Biochemist: The target is the DUF7674 domain-containing protein from the Acinetobacter calcoaceticus/baumannii complex, and the binder is a nanobody. Residues are numbered sequentially along each chain, not by an antibody scheme. Here are the two starting sequences.
Target: MTNTEEFFERVLREIPELRNFYQDELNYWAPEKPPLTLFMSNFARELLTLNIDNELLIKILNLIELAISSSNDNLSNAVATGFLETLYFNFPKESKESFHSILGEKARDHIDRLASFYG
Starting binder: QVQLVESGGGLAQAGGSLRLSCAASGRRRLIYIMAWFRQPPGKEREFVAAGDWLVDKTYYADSVKGRFTISRDNAKNTVYLQMNSLKPEDTAVYYCAAEGLPGSVDPDDYDYWGQGTQVTVSS

In silico complex, binder last:
């Protein structure tokens, strides 16, 4: 995985229902690009409004692992701090421990290193 | 905010089967934690079964294990309880619960409850 546009497109391929939200964000900010971390965060918030079963969530977590493992710091930082953190801290409270247990290795390491968590 | 409606209760003979349904509304997203409890006549509400569909894990009270199966419709926030090999001891009001601790047997750990459906098993 080479850049943030690839991350968005791969998530959109798995969850086509996010396509309208994605395009609306681009249109709102045009001709400029949305601030990247904000865009990643809002993308995660929108994802959490949808019907995401176990199988689909695992596919998204695999994409997060690929992005965080990238040598592209812009990609890895935006996904870790924008998308992953938003997804984790806004995940349904009753399911947060189960969600933590299925995180990929790099995603879990990132979450575990946050100060004074887990709440 | 979340409303739960049970259905499928009624009268069955010992050895028979019933299938309960619980439809959840008020959330657009999938609800991962759903459970069944029951209240036999003159007794406290007791745990029957639960599912944590985030991790595809199910839990059963010993008294129903092997006879009852909890499942979910992946397209909807609807959970089922398939009750086979029914016994008179299974006679109770059955309650659906949602959004609690995974696999908890404690009714106080669940935030949302249905109104219940009567199951009566005759000899």
């Amino acid at each position: 995985m080479t850049n943030t546009e690839e991350f968005f497109e791969r998530v959109l391929r798995e969850i086509p229902e996010l396509r309208n939200f994605y395009q609306d964000e681009l249109n709102y900010w045009a001709p400029e690009k949305p601030p990247l971390t904000l865009f990643m965060s809002n993308f995660a918030r929108e994802l959490l409004t949808l019907n995401i079963d176990n199988e689909l969530l695992i596919k998204i977590l695999n994409l997060i692992e690929l992005a965080i493992s990238s040598s592209n710091d812009n990609l890895s930082n935006a996904v870790a701090t924008g998308f992953l953190e938003t997804l984790y801290f806004n995940f349904p409270k009753e399911s947060k421990e189960s969600f933590h247990s299925i995180l990929g290795e790099k995603a879990r390491d990132h979450i575990d290193r946050l100060a004074s968590f887990y709440g | 905010q979340v409303q739960l409606v049970e259905s499928g209760g009624g009268l069955a003979q010992a050895g028979g089967s019933l299938r309960l349904s619980c439809a959840a509304s008020g959330r657009r997203r999938l609800i991962y934690i759903m459970a069944w409890f029951r209240q036999p006549p003159g007794k406290e509400r007791e745990f029957v079964a639960a599912g944590d569909w985030l991790v595809d894990k199910t839990y059963y009270a010993d008294s129903v294990k092997g006879r009852f199966t909890i499942s979910r419709d992946n397209a909807k926030n609807t959970v089922y309880l398939q009750m086979n090999s029914l016994k008179p001891e299974d006679t109770a009001v059955y309650y659906c619960a949602a959004e609690g601790l995974p696999g908890s047997v404690d009714p106080d750990d669940y935030d949302y409850w249905g109104q219940g459906t009567q199951v009566t098993v005759s000899s």
How does the starting design sit?

Structural biologist: Its three binding loops cover a patch of target helices and the loops between them. In CDR1, binder R29 lies against target P92. L30 packs on N51 and D53, and its backbone hydrogen-bonds to N51. Y32 packs on F91, and its side chain hydrogen-bonds to the backbone of I52. In CDR2, D52 hydrogen-bonds to S98, V55 packs on S98, and L54 sits among F91, S95, S98, F99 and I102. In CDR3, binder E99 lies against target E94, two negative charges side by side. Nobody has tested any of this in the laboratory: the structures and the effects are all model predictions.

Biochemist: Start with CDR1. What does the substitution Y32→E do?

Structural biologist: In the reference, Y32 combines a hydrogen bond to the I52 backbone with packing on F91. The variant shows a large predicted loss, so the reference stays. The model can't settle on a trustworthy placement for it, so there are no new contacts to read. Glutamate is charged and has no aromatic ring to lay against F91, which probably matters.

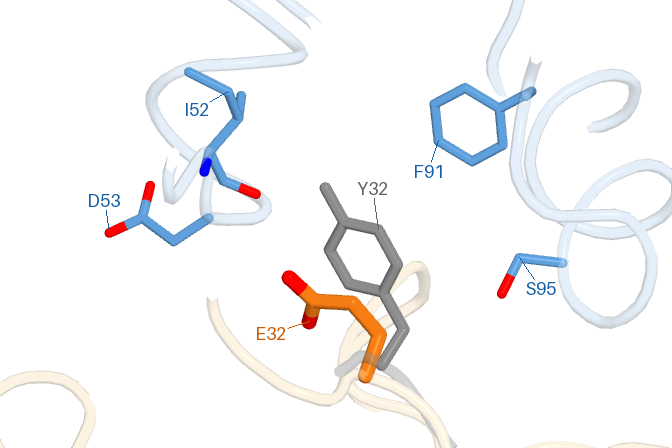
Y32→E laid onto the earlier design's pose, with the old side chain gray, the new one orange and target residues I52, D53, F91 and S95 blue. Only one of the repeated predictions is pictured each time, with dashes for its possible hydrogen bonds; the text counts only contacts that most of the models share.

Biochemist: Next is CDR2, with D56→N on the same reference.

Structural biologist: D56 makes only slight contact with target N54. The variant comes out ahead in the prediction and becomes the new reference. N56 now packs on N54 and hydrogen-bonds to it. That added polar contact is the likely source of the gain.

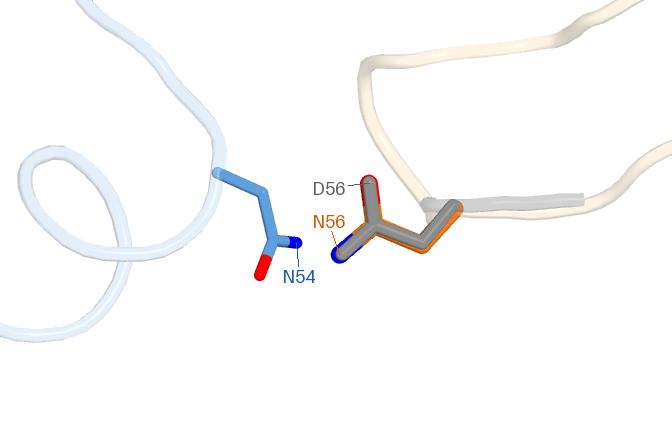
Close-up of D56→N with target residue N54.

Biochemist: With N56 in place, what about Y32→M?

Structural biologist: Y32 still has its hydrogen bond to the I52 backbone and its packing on F91. Methionine is far inferior by the score, and the reference is unchanged. Again the model offers no reliable pose. Methionine is greasy enough to pack, but it has neither the ring nor the hydroxyl, and that may be the problem.

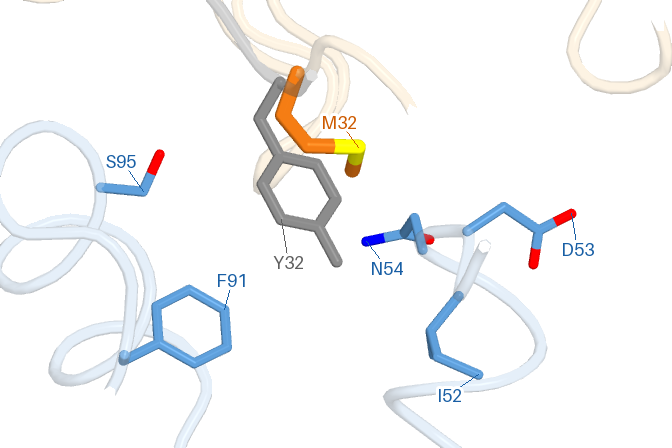
Y32→M laid onto the earlier design's pose, with target residues I52, D53, N54, F91 and S95.

Biochemist: Then consider Y32→F, which keeps the ring and removes only the hydroxyl.

Structural biologist: So the packing on F91 could in principle survive, while the side-chain hydrogen bond to I52 could not. The predicted loss is large here too, and the reference holds. The binder's position is no longer predicted with confidence. The hydroxyl is the only thing removed, so its hydrogen bond looks important.

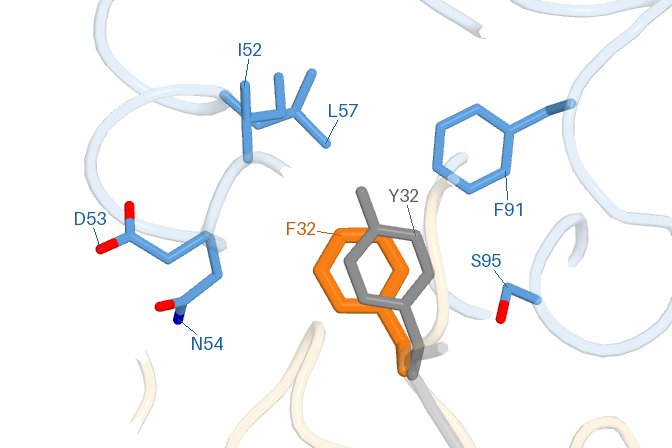
Close-up of Y32→F with target residues I52, D53, N54, L57, F91 and S95.

Biochemist: Move along the loop to L30→S.

Structural biologist: L30 packs on N51 and D53, and its backbone hydrogen-bonds to N51. The modelled interaction gets much weaker, and the reference stays. No dependable arrangement emerges for the variant. Serine still has a backbone to offer, so the likelier cost is the lost bulk and greasiness of leucine.

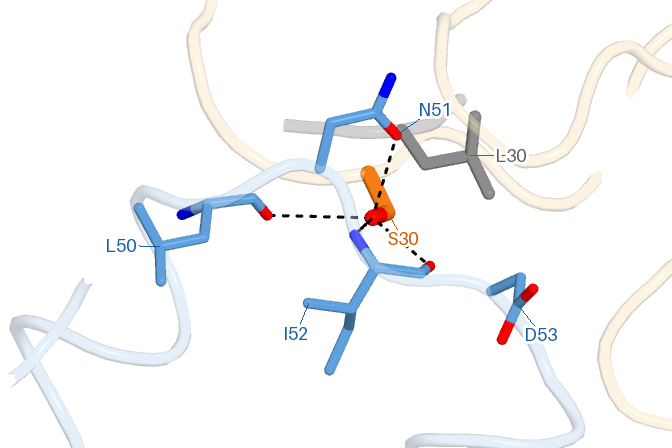
Close-up of L30→S with target residues L50, N51, I52 and D53.

Biochemist: Now CDR3, with G100→R. That puts a positive charge near target E94.

Structural biologist: G100 has no side chain and only brushes E94. The variant falls far behind in the prediction, so the reference is kept. The model loses its confident placement of the binder. Opposite charge evidently isn't enough here. A plausible reason is that a long side chain is hard to fit where glycine had none.

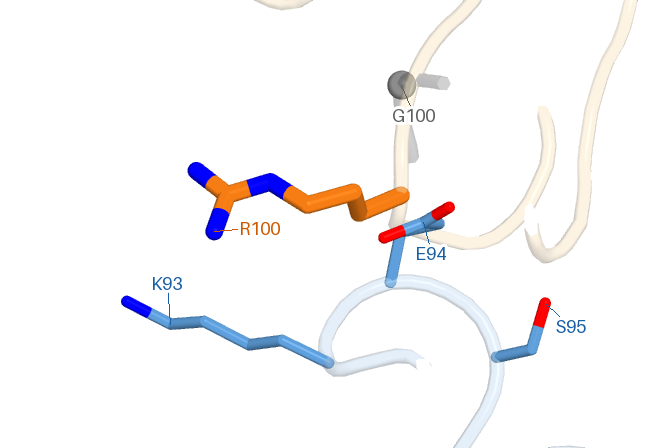
G100→R laid onto the earlier design's pose, with target residues K93, E94 and S95.

Biochemist: What about three substitutions together, R29→F/Y32→S/G100→N?

Structural biologist: In the reference, R29 packs on P92 and forms a salt bridge with E94. Y32 holds the I52 backbone and F91, and G100 lightly touches E94. The combination carries a large predicted loss, and the reference remains. None of the three new residues can be placed reliably. Phenylalanine can't replace arginine's charge and serine has no ring, but the trial can't divide the blame among the three.

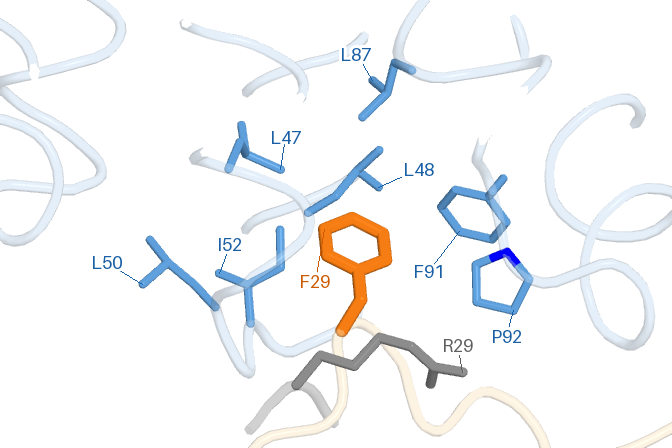
Close-up of R29→F from this variant, with target residues L47, L48, L50, I52, L87, F91 and P92.

Biochemist: Back to a single change, G100→K.

Structural biologist: The starting point is the same, a glycine just reaching E94. Lysine is much inferior by the score, and the reference doesn't move. Once more there is no pose to trust. As with arginine, the added side chain's size is a more likely culprit than its charge, which should suit E94.

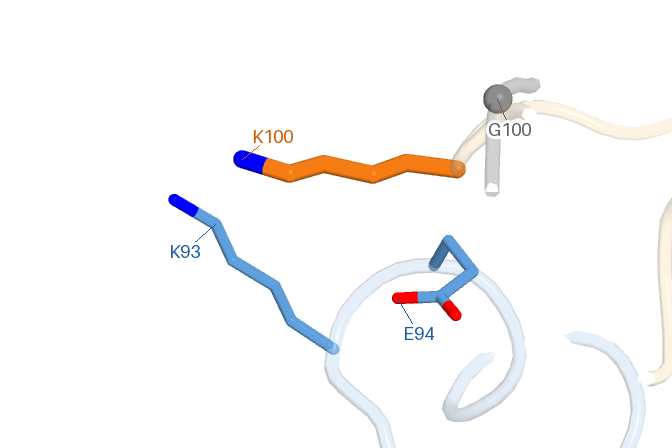
G100→K laid onto the earlier design's pose, with target residues K93 and E94.

Biochemist: One position further on is L101→S.

Structural biologist: L101 has no lasting contact with the target. The variant is superior by the score and becomes the new reference, now carrying N56 and S101. S101 doesn't contact the target steadily either, so the contacts don't explain the gain. Serine is smaller and more polar, which may suit a residue that isn't buried against the target, but that is only a guess.

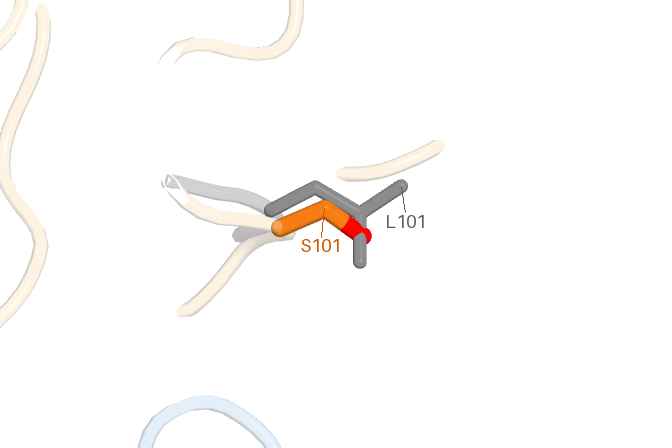
Close-up of L101→S, where no target residue is close enough to be drawn.

Biochemist: On that reference, try L54→V.

Structural biologist: L54 packs on F91, S98 and F99, and its backbone hydrogen-bonds to N54. Valine brings a large predicted loss, and the reference stands. Yet V54 keeps all those contacts and adds I102. Elsewhere, binder Y32 gains packing on L57 and S95, and N74 gains a hydrogen bond to D53. The contact list therefore doesn't account for the drop. Valine's smaller, differently branched side chain may simply fill the space less well.

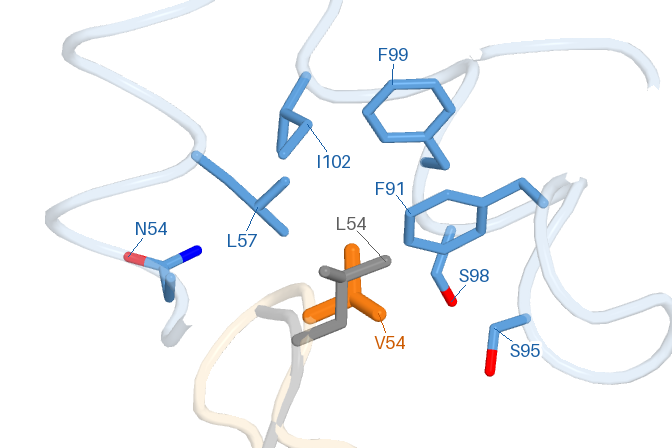
Close-up of L54→V with target residues N54, L57, F91, S95, S98, F99 and I102.

Biochemist: And D52→L, two residues earlier?

Structural biologist: D52 hydrogen-bonds to S98. The modelled interaction becomes far weaker with leucine, leaving the reference in place. The model gives no confident position for the variant. Leucine's side chain can't hydrogen-bond, so losing the link to S98 is the simplest explanation.

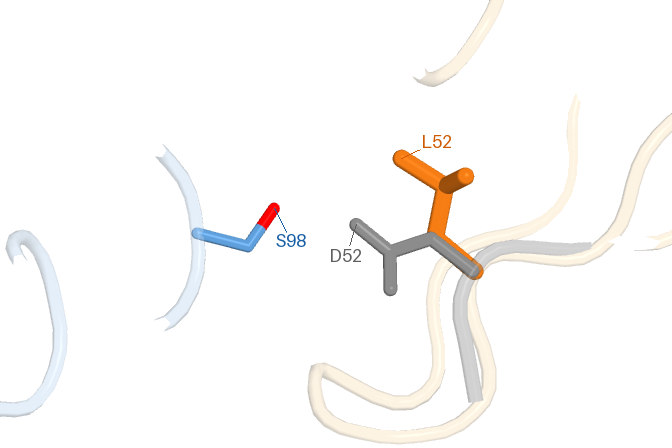
D52→L laid onto the earlier design's pose, with target residue S98.

Biochemist: Another triple follows: I33→V/N56→D/E99→G. It returns position 56 to its original aspartate.

Structural biologist: I33 lightly touches E94 and S95, N56 packs on N54, and E99 sits against E94 with the same negative charge. The prediction puts this variant ahead, and it becomes the new reference. V33 touches only S95, D56 hydrogen-bonds to N54, and G99 barely reaches E94. Binder R27 now hydrogen-bonds to N51 and packs on it, and L30 gains I52. In exchange, R29 loses P92, and L30 loses both its packing on N51 and its backbone hydrogen bond there. Removing the repulsion between E99 and E94 is an attractive explanation, but the three changes came together, so the credit can't be assigned.

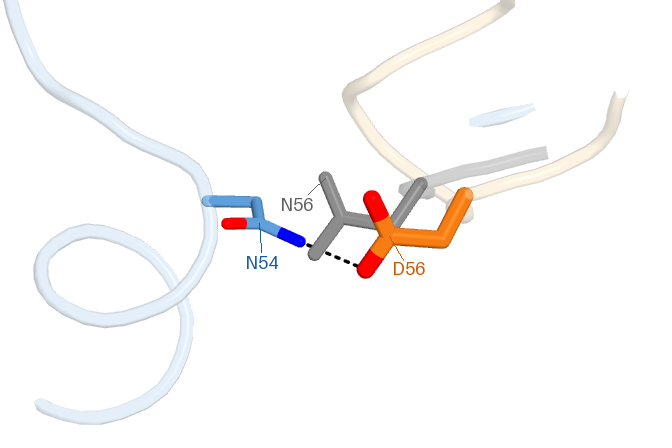
Close-up of N56→D from this variant, with target residue N54.

Biochemist: With V33, D56, G99 and S101 in the reference, what does R28→Y do?

Structural biologist: R28 makes only faint contact with L48 and T49. The variant comes out behind in the prediction, a plain loss rather than a large one, and the reference is retained. Y28 shifts to a faint contact with N51, while neighboring R27 loses both its hydrogen bond to N51 and its packing there. That lost polar contact probably explains the decline.

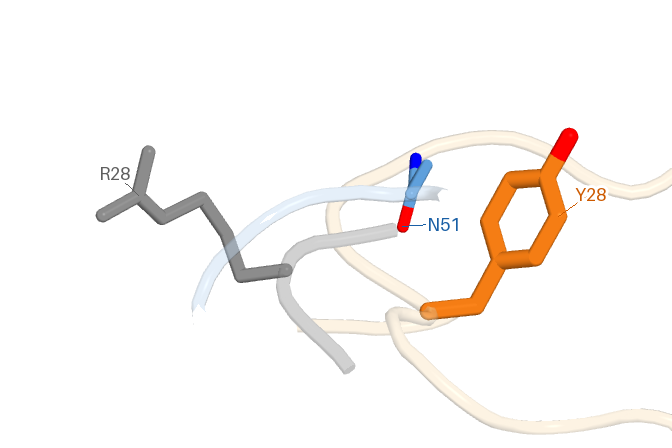
Close-up of R28→Y, with the old binder laid onto the new pose and target residue N51.

Biochemist: Next is L30→N/Y32→W/D52→G.

Structural biologist: In this reference, L30 packs on L48, I52, F91 and P92. Y32 hydrogen-bonds to the I52 backbone and packs on D53 and F91, and D52 hydrogen-bonds to S98. A large predicted loss follows, so the reference carries on. The model doesn't commit to a position for any of the three. The variant gives up a greasy side chain, a tyrosine hydroxyl and an acidic group at once. Any of these could hurt, and the trial doesn't separate them.

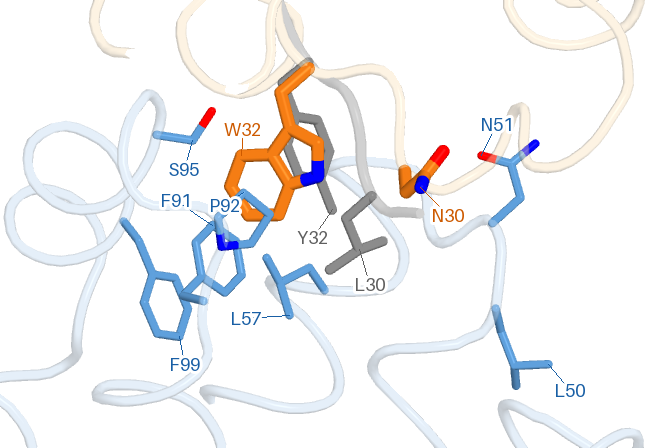
Y32→W and L30→N laid onto the earlier design's pose, with target residues L50, N51, L57, F91, P92, S95 and F99.

Biochemist: How about R27→K/L30→I/G99→K?

Structural biologist: R27 hydrogen-bonds to N51 and packs on it, L30 packs on L48, I52, F91 and P92, and G99 lightly touches E94. By the score the variant is far inferior, and the reference is unchanged. Its pose can't be relied on. R27→K and L30→I are mild swaps, whereas G99→K adds a long side chain where there was none. That makes it a natural suspect, though an unproven one.

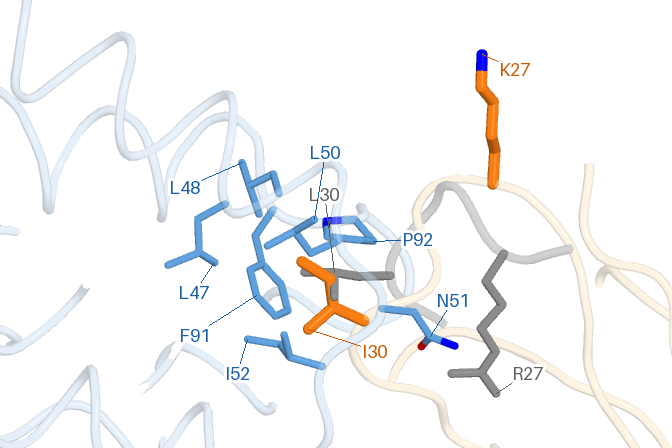
Close-up of L30→I and R27→K from this variant, with target residues L47, L48, L50, N51, I52, F91 and P92.

Biochemist: Return to position 54, this time with L54→I.

Structural biologist: L54 now packs on N54, F91, S98, F99 and I102. Isoleucine falls far behind in the prediction, and the reference stays. I54 keeps all of those except N54. Binder R27 loses its contacts with N51, while Y32 trades packing on D53 for packing on I52, and N74 picks up D53. Isoleucine matches leucine in size and greasiness, so side-chain shape may be what counts. Like valine, it branches closer to the backbone.

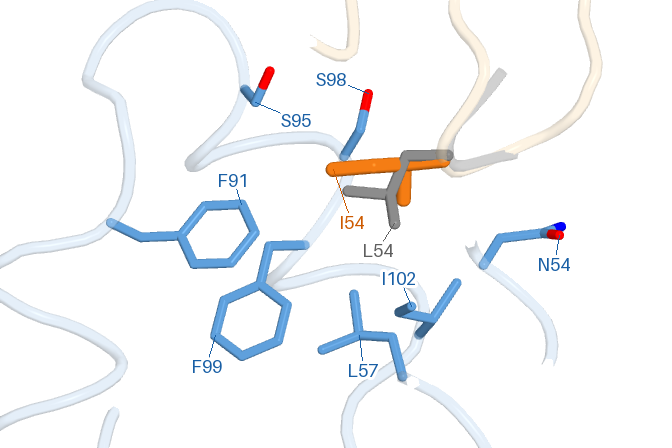
Close-up of L54→I with target residues N54, L57, F91, S95, S98, F99 and I102.

Biochemist: So which design is the overall best, and how does it differ from the start?

Structural biologist: It is the variant from I33→V/N56→D/E99→G, built on L101→S. Position 56 is back to aspartate, so three net changes remain: V33, G99 and S101. It is predicted to be far better than the start, with a confidently modelled interface.
Final binder: QVQLVESGGGLAQAGGSLRLSCAASGRRRLIYVMAWFRQPPGKEREFVAAGDWLVDKTYYADSVKGRFTISRDNAKNTVYLQMNSLKPEDTAVYYCAAGGSPGSVDPDDYDYWGQGTQVTVSS

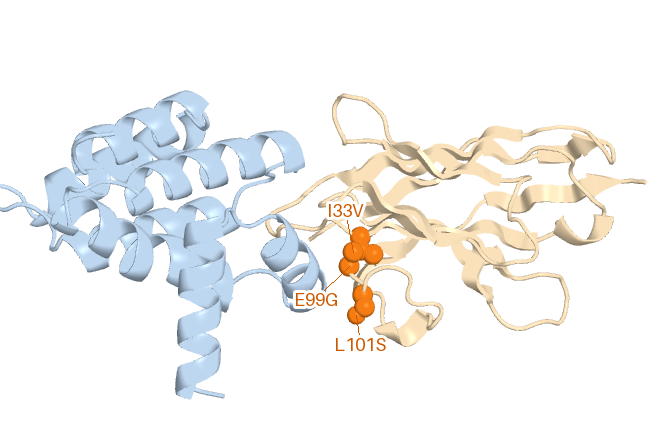
The whole final complex, with the target pale blue, the binder pale orange and the side chains that differ from the start as orange spheres.

Biochemist: What does this target want from a binder, then?

Structural biologist: The predictions favor a tyrosine at 32, with both its ring against F91 and its hydroxyl bonded to the I52 backbone. Every replacement tried there fares far worse, although serine and tryptophan came with other changes. They favor leucine at 54, set among F91, S98, F99 and I102, since even valine and isoleucine cost a lot. Leucine also looks best at 30, where serine alone does badly. At 52 they favor a side chain that can hydrogen-bond to S98, as aspartate does.

Biochemist: And around the edges, including near E94?

Structural biologist: At 56, a polar side chain that reaches N54 seems useful, and both asparagine and aspartate can do it. Arginine at 27 bonds to N51, and R29 pairs with E94 in the final model, but both were replaced only in combinations, so their individual worth is unsettled. Near E94, the predictions favor a small residue at 100, where arginine and lysine each fail alone. Glycine at 99 fits the same picture and avoids setting a negative charge against E94, though that position was never tested by itself. What to avoid, then, is bulk at 100, even with a favorable charge, and the loss of tyrosine's hydroxyl at 32 or of the hydrogen-bonding group at 52.